Nanobody edits against a Hydrogenovibrio PilZ domain-containing protein

The starting design is a nanobody (VHH) modelled against a PilZ domain-containing protein from Hydrogenovibrio. Its CDR2 and nearby framework lie along the target's strands, CDR3 meets the target's N-terminal loop, and CDR1 reaches a helix. All structures and outcomes here come from a structural model and are plausible but untested predictions.

Target sequence: MLFNNPSVHTERAARVRGQTVTVDAVLTEISISGVVVISPKRASIGTRVEVFFEIPAKGYFRELSTTGFVEHFHSADNGFLLGIRFEDVPDEIKDYIQDFIDYKERLHQLGKKTHHKPDNS

Starting nanobody sequence: DVQLVESGGGLVQPGGSLRLSCAASESTASRYSRAWYRQGPGEQRELVAVIAVNGITAYADSVKGRFTISRDNAKNMVYLLMSNLRPEDTAVYYCNRLFQEPWGQGTQVTVSS

Here is the predicted structure of the unmutated complex.
């Protein structure tokens, strides 16, 4: 499974660099194990890519990059959905991604109004 | 932690239609991308449709133009409208968050003349 860890939804600019081309894409899901992007160009399953994105983490916007493999490809309304599994992510980058995930969870809890979720701890 | 209850499957003739439903917790339906998967006899489970939090949809090539994923956040429901069904669409269909476990029991769709 692409996400072995918690993930969050986002809508941020990203770039995906393949062997011959780099495309502007939209980052839509992120976890410490991988990302989902909407890309204007298709990519074959198994393609090694580098993904560039920016997230707020540990008090600053962090410009991050990591390599991975395309594991999933699907046609979307405005391009192609790519599921990209990270290979060997440095601990520092994992920490930034985890901080971003924790931040998004804190925002969700602050936005909660009347619904109780006793099991979401 | 979230129970996923798929329903709406059944036996249908080729060319027919079915609508599958997926009930989920309120916190799951609006926060995460949701997806339908299917697993045919002797096959690996495949992702067939995605609906993202922002409303973008994505489909496997084999179902594009025939299947429509949708959601109702007020009811915490995700749907898969399947039209122009073919025998190769026969499978157990599962819903979940995109790329997450665990799996529910699924709902059987059988397309047979």
């Amino acid at each position: 499974m692409l996400f072995n860890n918690p993930s969050v939804h986002t809508e941020r600019a990203a770039r995906v660099r393949g062997q011959t081309v780099t495309v502007d894409a939209v980052l839509t899901e992120i976890s410490i194990s991988g990302v989902v992007v909407i890309s204007p160009k298709r990519a074959s399953i198994g393609t090694r890519v580098e993904v560039f994105f920016e997230i707020p983490a540990k008090g600053y916007f962090r410009e991050l990059s990591t390599t991975g493999f395309v594991e999933h490809f699907h046609s979307a309304d405005n391009g192609f959905l790519l599921g990209i599994r990270f290979e060997d992510v440095p601990d520092e980058i994992k920490d930034y991604i985890q901080d971003f995930i924790d931040y998004k969870e804190r925002l969700h809890q602050l936005g909660k109004k009347t619904h109780h979720k006793p099991d979401n701890s | 932690d979230v129970q996923l209850v798929e329903s709406g499957g059944g036996l249908v003739q080729p060319g027919g239609s079915l609508r599958l439903s997926c009930a989920a917790s309120e916190s799951t339906a609006s926060r995460y991308s949701r997806a339908w998967y299917r697993q045919g006899p002797g096959e690996q489970r495949e992702l067939v449709a995605v609906i993202a939090v922002n409303g973008i949809t994505a489909y496997a090539d084999s179902v594009k133009g025939r299947f429509t994923i949708s959601r109702d956040n007020a009811k915490n429901m995700v749907y898969l409208l399947m039209s122009n069904l073919r025998p190769e669409d026969t499978a157990v269909y599962y819903c979940n968050r995109l790329f997450q476990e665990p799996w529910g029991q699924g709902t059987q769709v059988t397309v047979s003349s």

Numbering is sequential along each chain and follows no antibody scheme. Each round edits the nanobody and is compared with the reference, the best design so far, which stays in place unless a variant beats it.

Round 1 makes Q100E in CDR3, where the glutamine grazes target M1, F3, N5 and S7. The edit is expected to weaken the complex greatly. The model cannot place the variant reliably. A charge may be unwelcome beside this loop, though such light contacts hardly explain so large a loss.

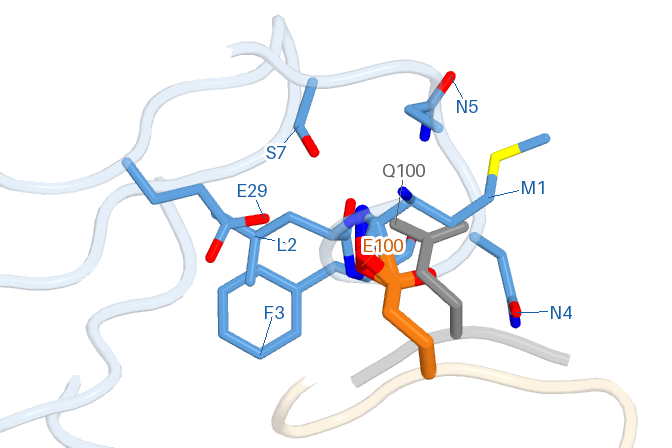
Q100E near target M1, F3, N5 and S7, with the old side chain gray, the new one orange and target residues blue. Throughout, dashed lines are the polar contacts of just the one model drawn; only those that persist from model to model count as bonds in the text.

Round 2 makes F99Q in CDR3, whose phenylalanine nestles among target M1, L2, F3, V36 and H72. The prediction is strongly unfavorable. No dependable pose emerges, probably because a polar amide cannot replace a ring in this largely hydrophobic patch.

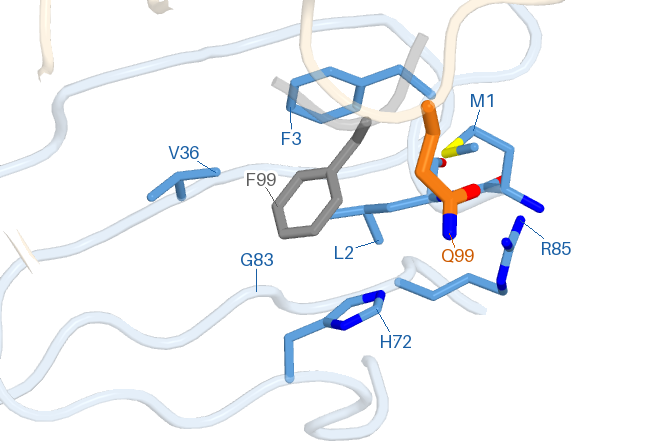
F99Q overlaid on the reference pose, with target M1, L2, F3, V36 and H72.

Round 3 makes L98F, also in CDR3, at a leucine in light contact with target F3, E29 and V36. Predicted binding drops sharply. The variant's placement is uncertain, and the space may be too tight for a rigid ring.

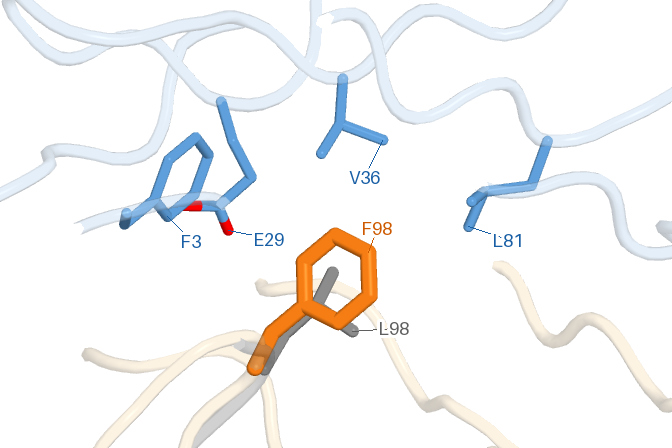
L98F overlaid on the reference pose, with target F3, E29 and V36.

Round 4 makes I56L in CDR2, where the isoleucine rests against target I38. The modelled effect on binding is favorable, and this variant becomes the reference. Leucine keeps I38 and also reaches target A76, while nanobody T57 loses a hydrogen bond to target D77. Branching farther from the backbone probably lets leucine span this nonpolar surface better.

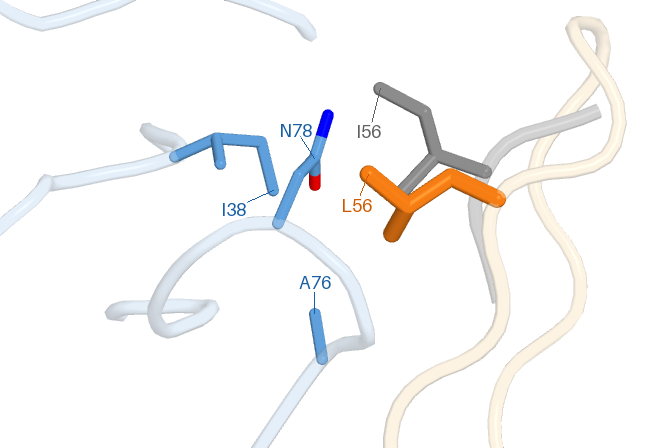
I56L with target I38, A76 and N78.

Round 5 makes S33N in CDR1, at a serine hydrogen-bonded to target E29. The edit is expected to strengthen the complex, so the reference now carries I56L/S33N. Asparagine keeps the E29 bond and adds bonds to target H9 and to the side chain and backbone of T28. Its longer reach and ability to both donate and accept hydrogen bonds likely suit this polar spot.

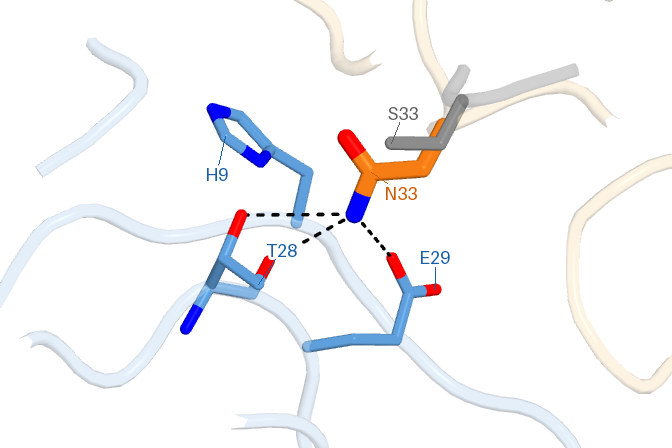
S33N with target H9, T28 and E29.

Round 6 makes F99Y, at the ring that sits among target M1, L2, F3, V36 and H72. The prediction for binding is heavily unfavorable. The model settles on no reliable arrangement. Only a hydroxyl is added, which suggests that the patch has little tolerance for extra length or polarity.

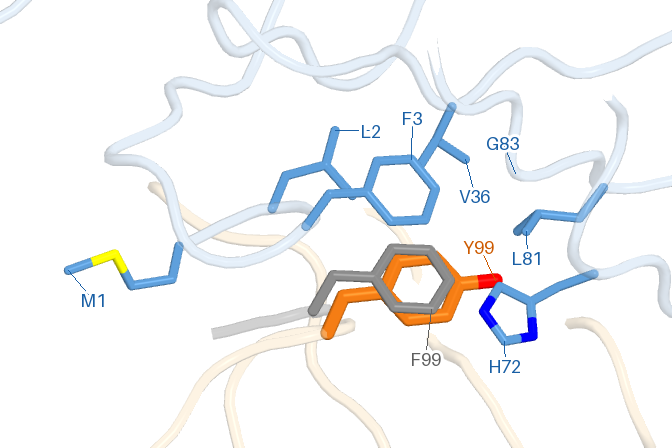
F99Y with target M1, L2, F3, V36 and H72.

Round 7 makes R31G in CDR1. The arginine forms a salt bridge with E105 on the target's helix, and both hydrogen-bonds to and leans on H108. Predicted binding stays about where it is, and the reference keeps R31. Glycine gives up those interactions and only brushes target H9 and N120. The arginine's contacts may be too exposed to water to contribute much.

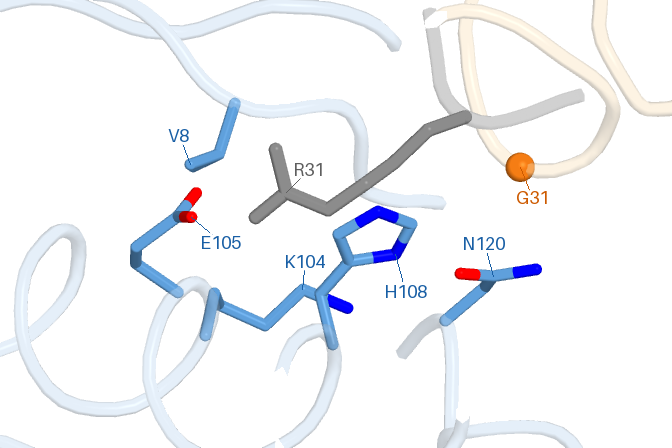
R31G with target E105, H108 and N120.

Round 8 makes V50T in CDR2, where the valine lies against target L81. The computed effect on binding is very unfavorable. Threonine still meets L81, and nanobody A60 gains contact with target H74. Since the shape hardly changes, the likely cost is burying a hydroxyl against a leucine.

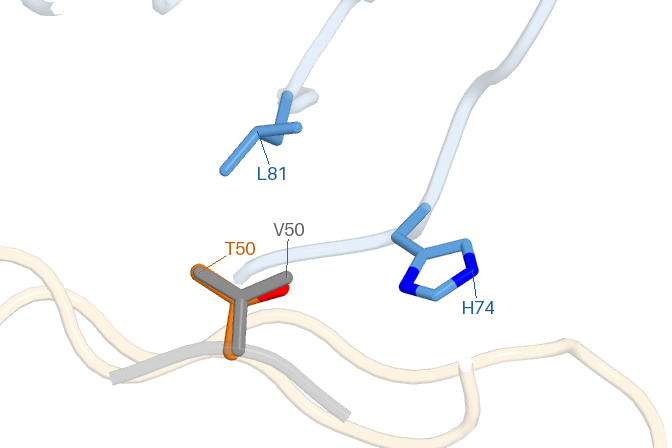
V50T with target H74 and L81.

Round 9 makes Q100R, at a glutamine that hydrogen-bonds to target S7 in the current reference. The complex is expected to be much weaker. The variant finds no trustworthy pose. With glutamate also faring badly, this site seems to prefer a neutral amide to either charge.

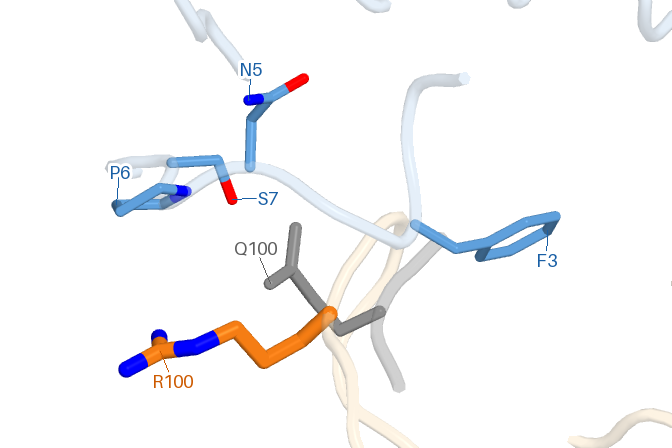
Q100R with target F3, N5, P6 and S7.

Round 10 makes S27E in CDR1, at a serine with no lasting target contact. The prediction is unfavorable. Glutamate makes no persistent contact either, so the contacts do not explain the decline.

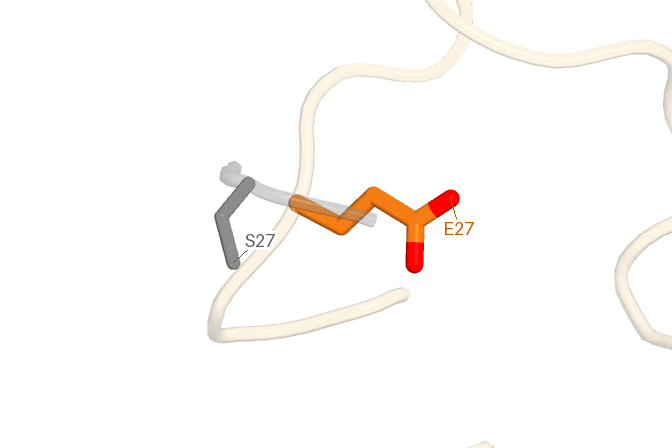
S27E, with no target residue near enough to be drawn.

Round 11 makes L56G, at the leucine that spans target I38 and A76. Modelled binding falls a long way. Glycine holds no stable contact, and nanobody A58 loses its contact with target H74. Removing the side chain probably uncovers the nonpolar surface and loosens CDR2.

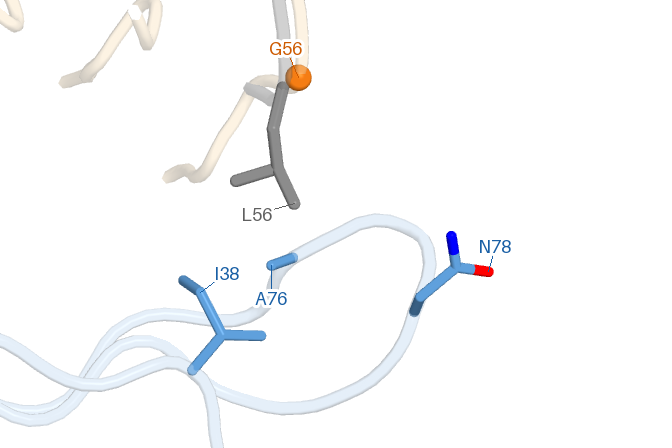
L56G with target I38, A76 and N78.

Round 12 makes F99D, again at the ring contacting target M1, L2, F3, V36 and H72. The predicted effect on binding is strongly unfavorable. No convincing pose is found. Aspartate would put a charge in a greasy patch, and all three replacements are consistent with a need for a fully nonpolar side chain of about phenylalanine's size.

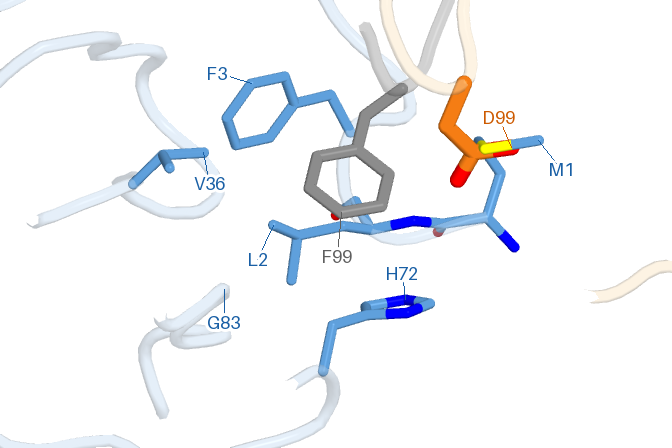
F99D overlaid on the reference pose, with target M1, L2, F3, V36 and H72.

Round 13 makes A58I in CDR2, where the alanine tucks against target H74, A76 and L81. The edit is expected to weaken the complex substantially. The model cannot position the variant with confidence. A methyl group probably fills this space already, and a larger branched side chain would push the surfaces apart.

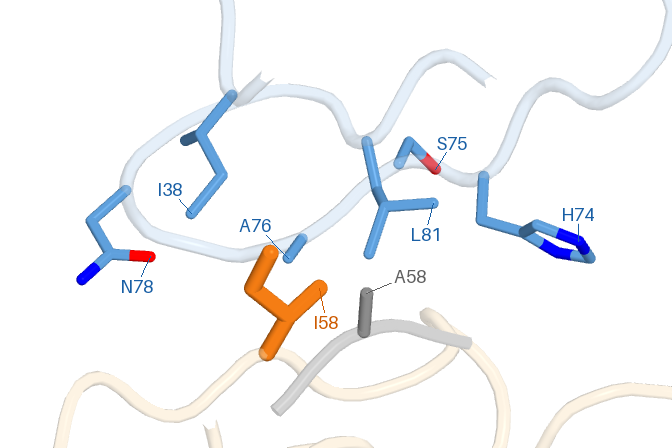
A58I with target H74, A76 and L81.

Round 14 makes L56A, returning to the leucine on target I38 and A76. The forecast for binding is very unfavorable. The pose is unreliable. Taken with glycine and isoleucine, this suggests that position 56 needs enough hydrophobic reach to cover both target residues.

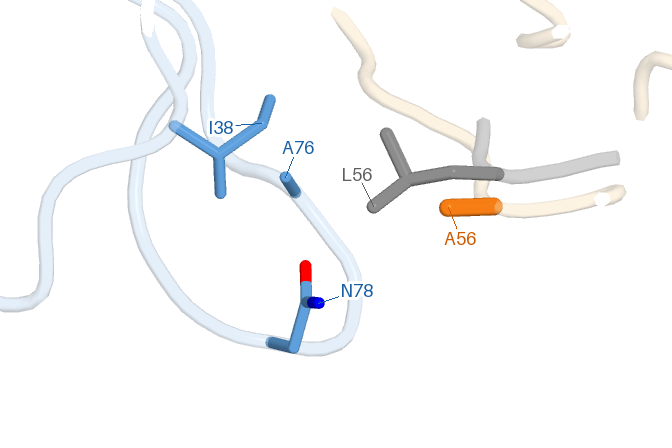
L56A with target I38, A76 and N78.

Round 15 makes Y32F in CDR1, at a tyrosine without a consistent target contact. Predicted binding goes down steeply. Phenylalanine has no such contact either, but the interface shifts elsewhere. Nanobody T57 gains hydrogen bonds to target D77, while L47 loses its backbone hydrogen bond to H74, A58 leaves H74 and K64 leaves S75. The hydroxyl may help hold the nanobody's loops in shape, though the contacts do not establish this.

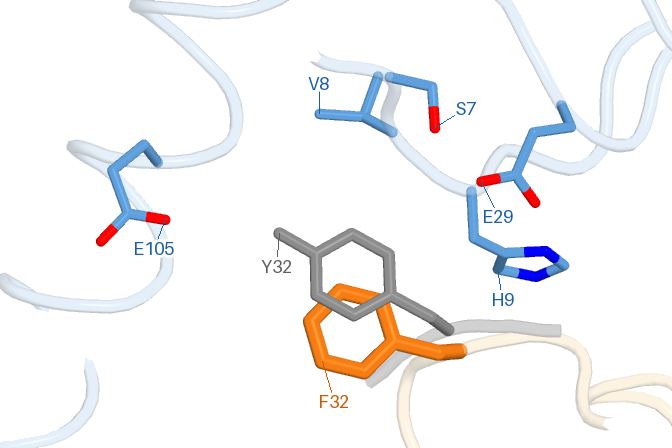
Y32F with target S7, V8, H9, E29 and E105.

Round 16 makes A52L in CDR2, where the alanine has no sustained contact with the target. The modelled effect on binding is favorable, and the variant becomes the reference. Leucine settles against target T28 and I38. It likely fills a gap that alanine leaves open, extending the hydrophobic contact that nanobody L56 makes at I38.

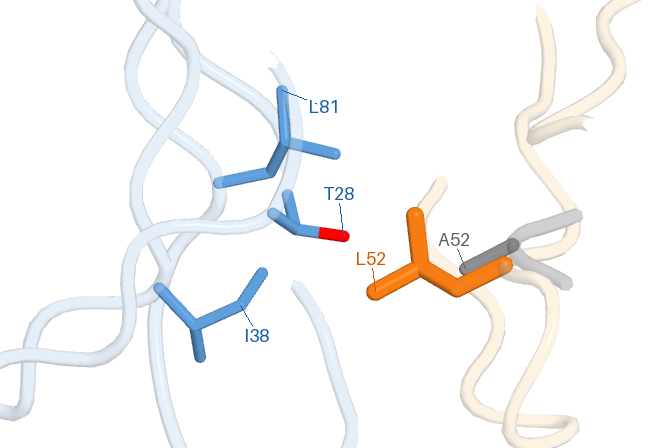
A52L with target T28, I38 and L81.

The best design overall carries S33N/A52L/I56L. It is predicted to bind far better than the starting design, with a confidently modelled interface.

Final nanobody sequence: DVQLVESGGGLVQPGGSLRLSCAASESTASRYNRAWYRQGPGEQRELVAVILVNGLTAYADSVKGRFTISRDNAKNMVYLLMSNLRPEDTAVYYCNRLFQEPWGQGTQVTVSS

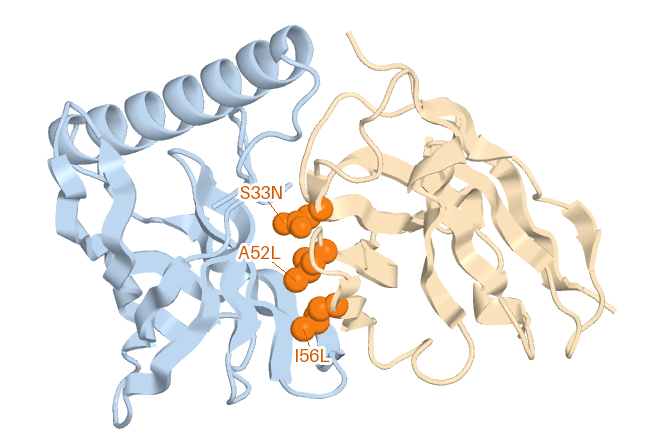
The whole final complex, with the target pale blue, the nanobody pale orange and the side chains that differ from the start as orange spheres.

For this target, the predictions favor closely fitted hydrophobic side chains in two places. On the strands, nanobody L52 and L56 cover target I38, V50 offers a nonpolar surface to L81, and a small A58 fits against H74, A76 and L81. At the target's N-terminal loop and neighboring V36 and H72, the preference is for phenylalanine at nanobody position 99, with leucine beside it at 98.

The polar sites favor neutral amides, with nanobody N33 bonding to target T28 and E29, and Q100 to S7. The final model also has a backbone pairing between nanobody Y59 and target S75, and salt bridges from nanobody R97 to target E29 and from E26 to K112, none tested by an edit. The bridge from R31 to target E105 appears dispensable.

The predictions argue against polar groups at nanobody positions 50 and 99, either charge at 100, extra bulk at 58 or 98, and a short side chain at 56. They also favor keeping S27 and Y32, even though neither holds a steady contact with the target.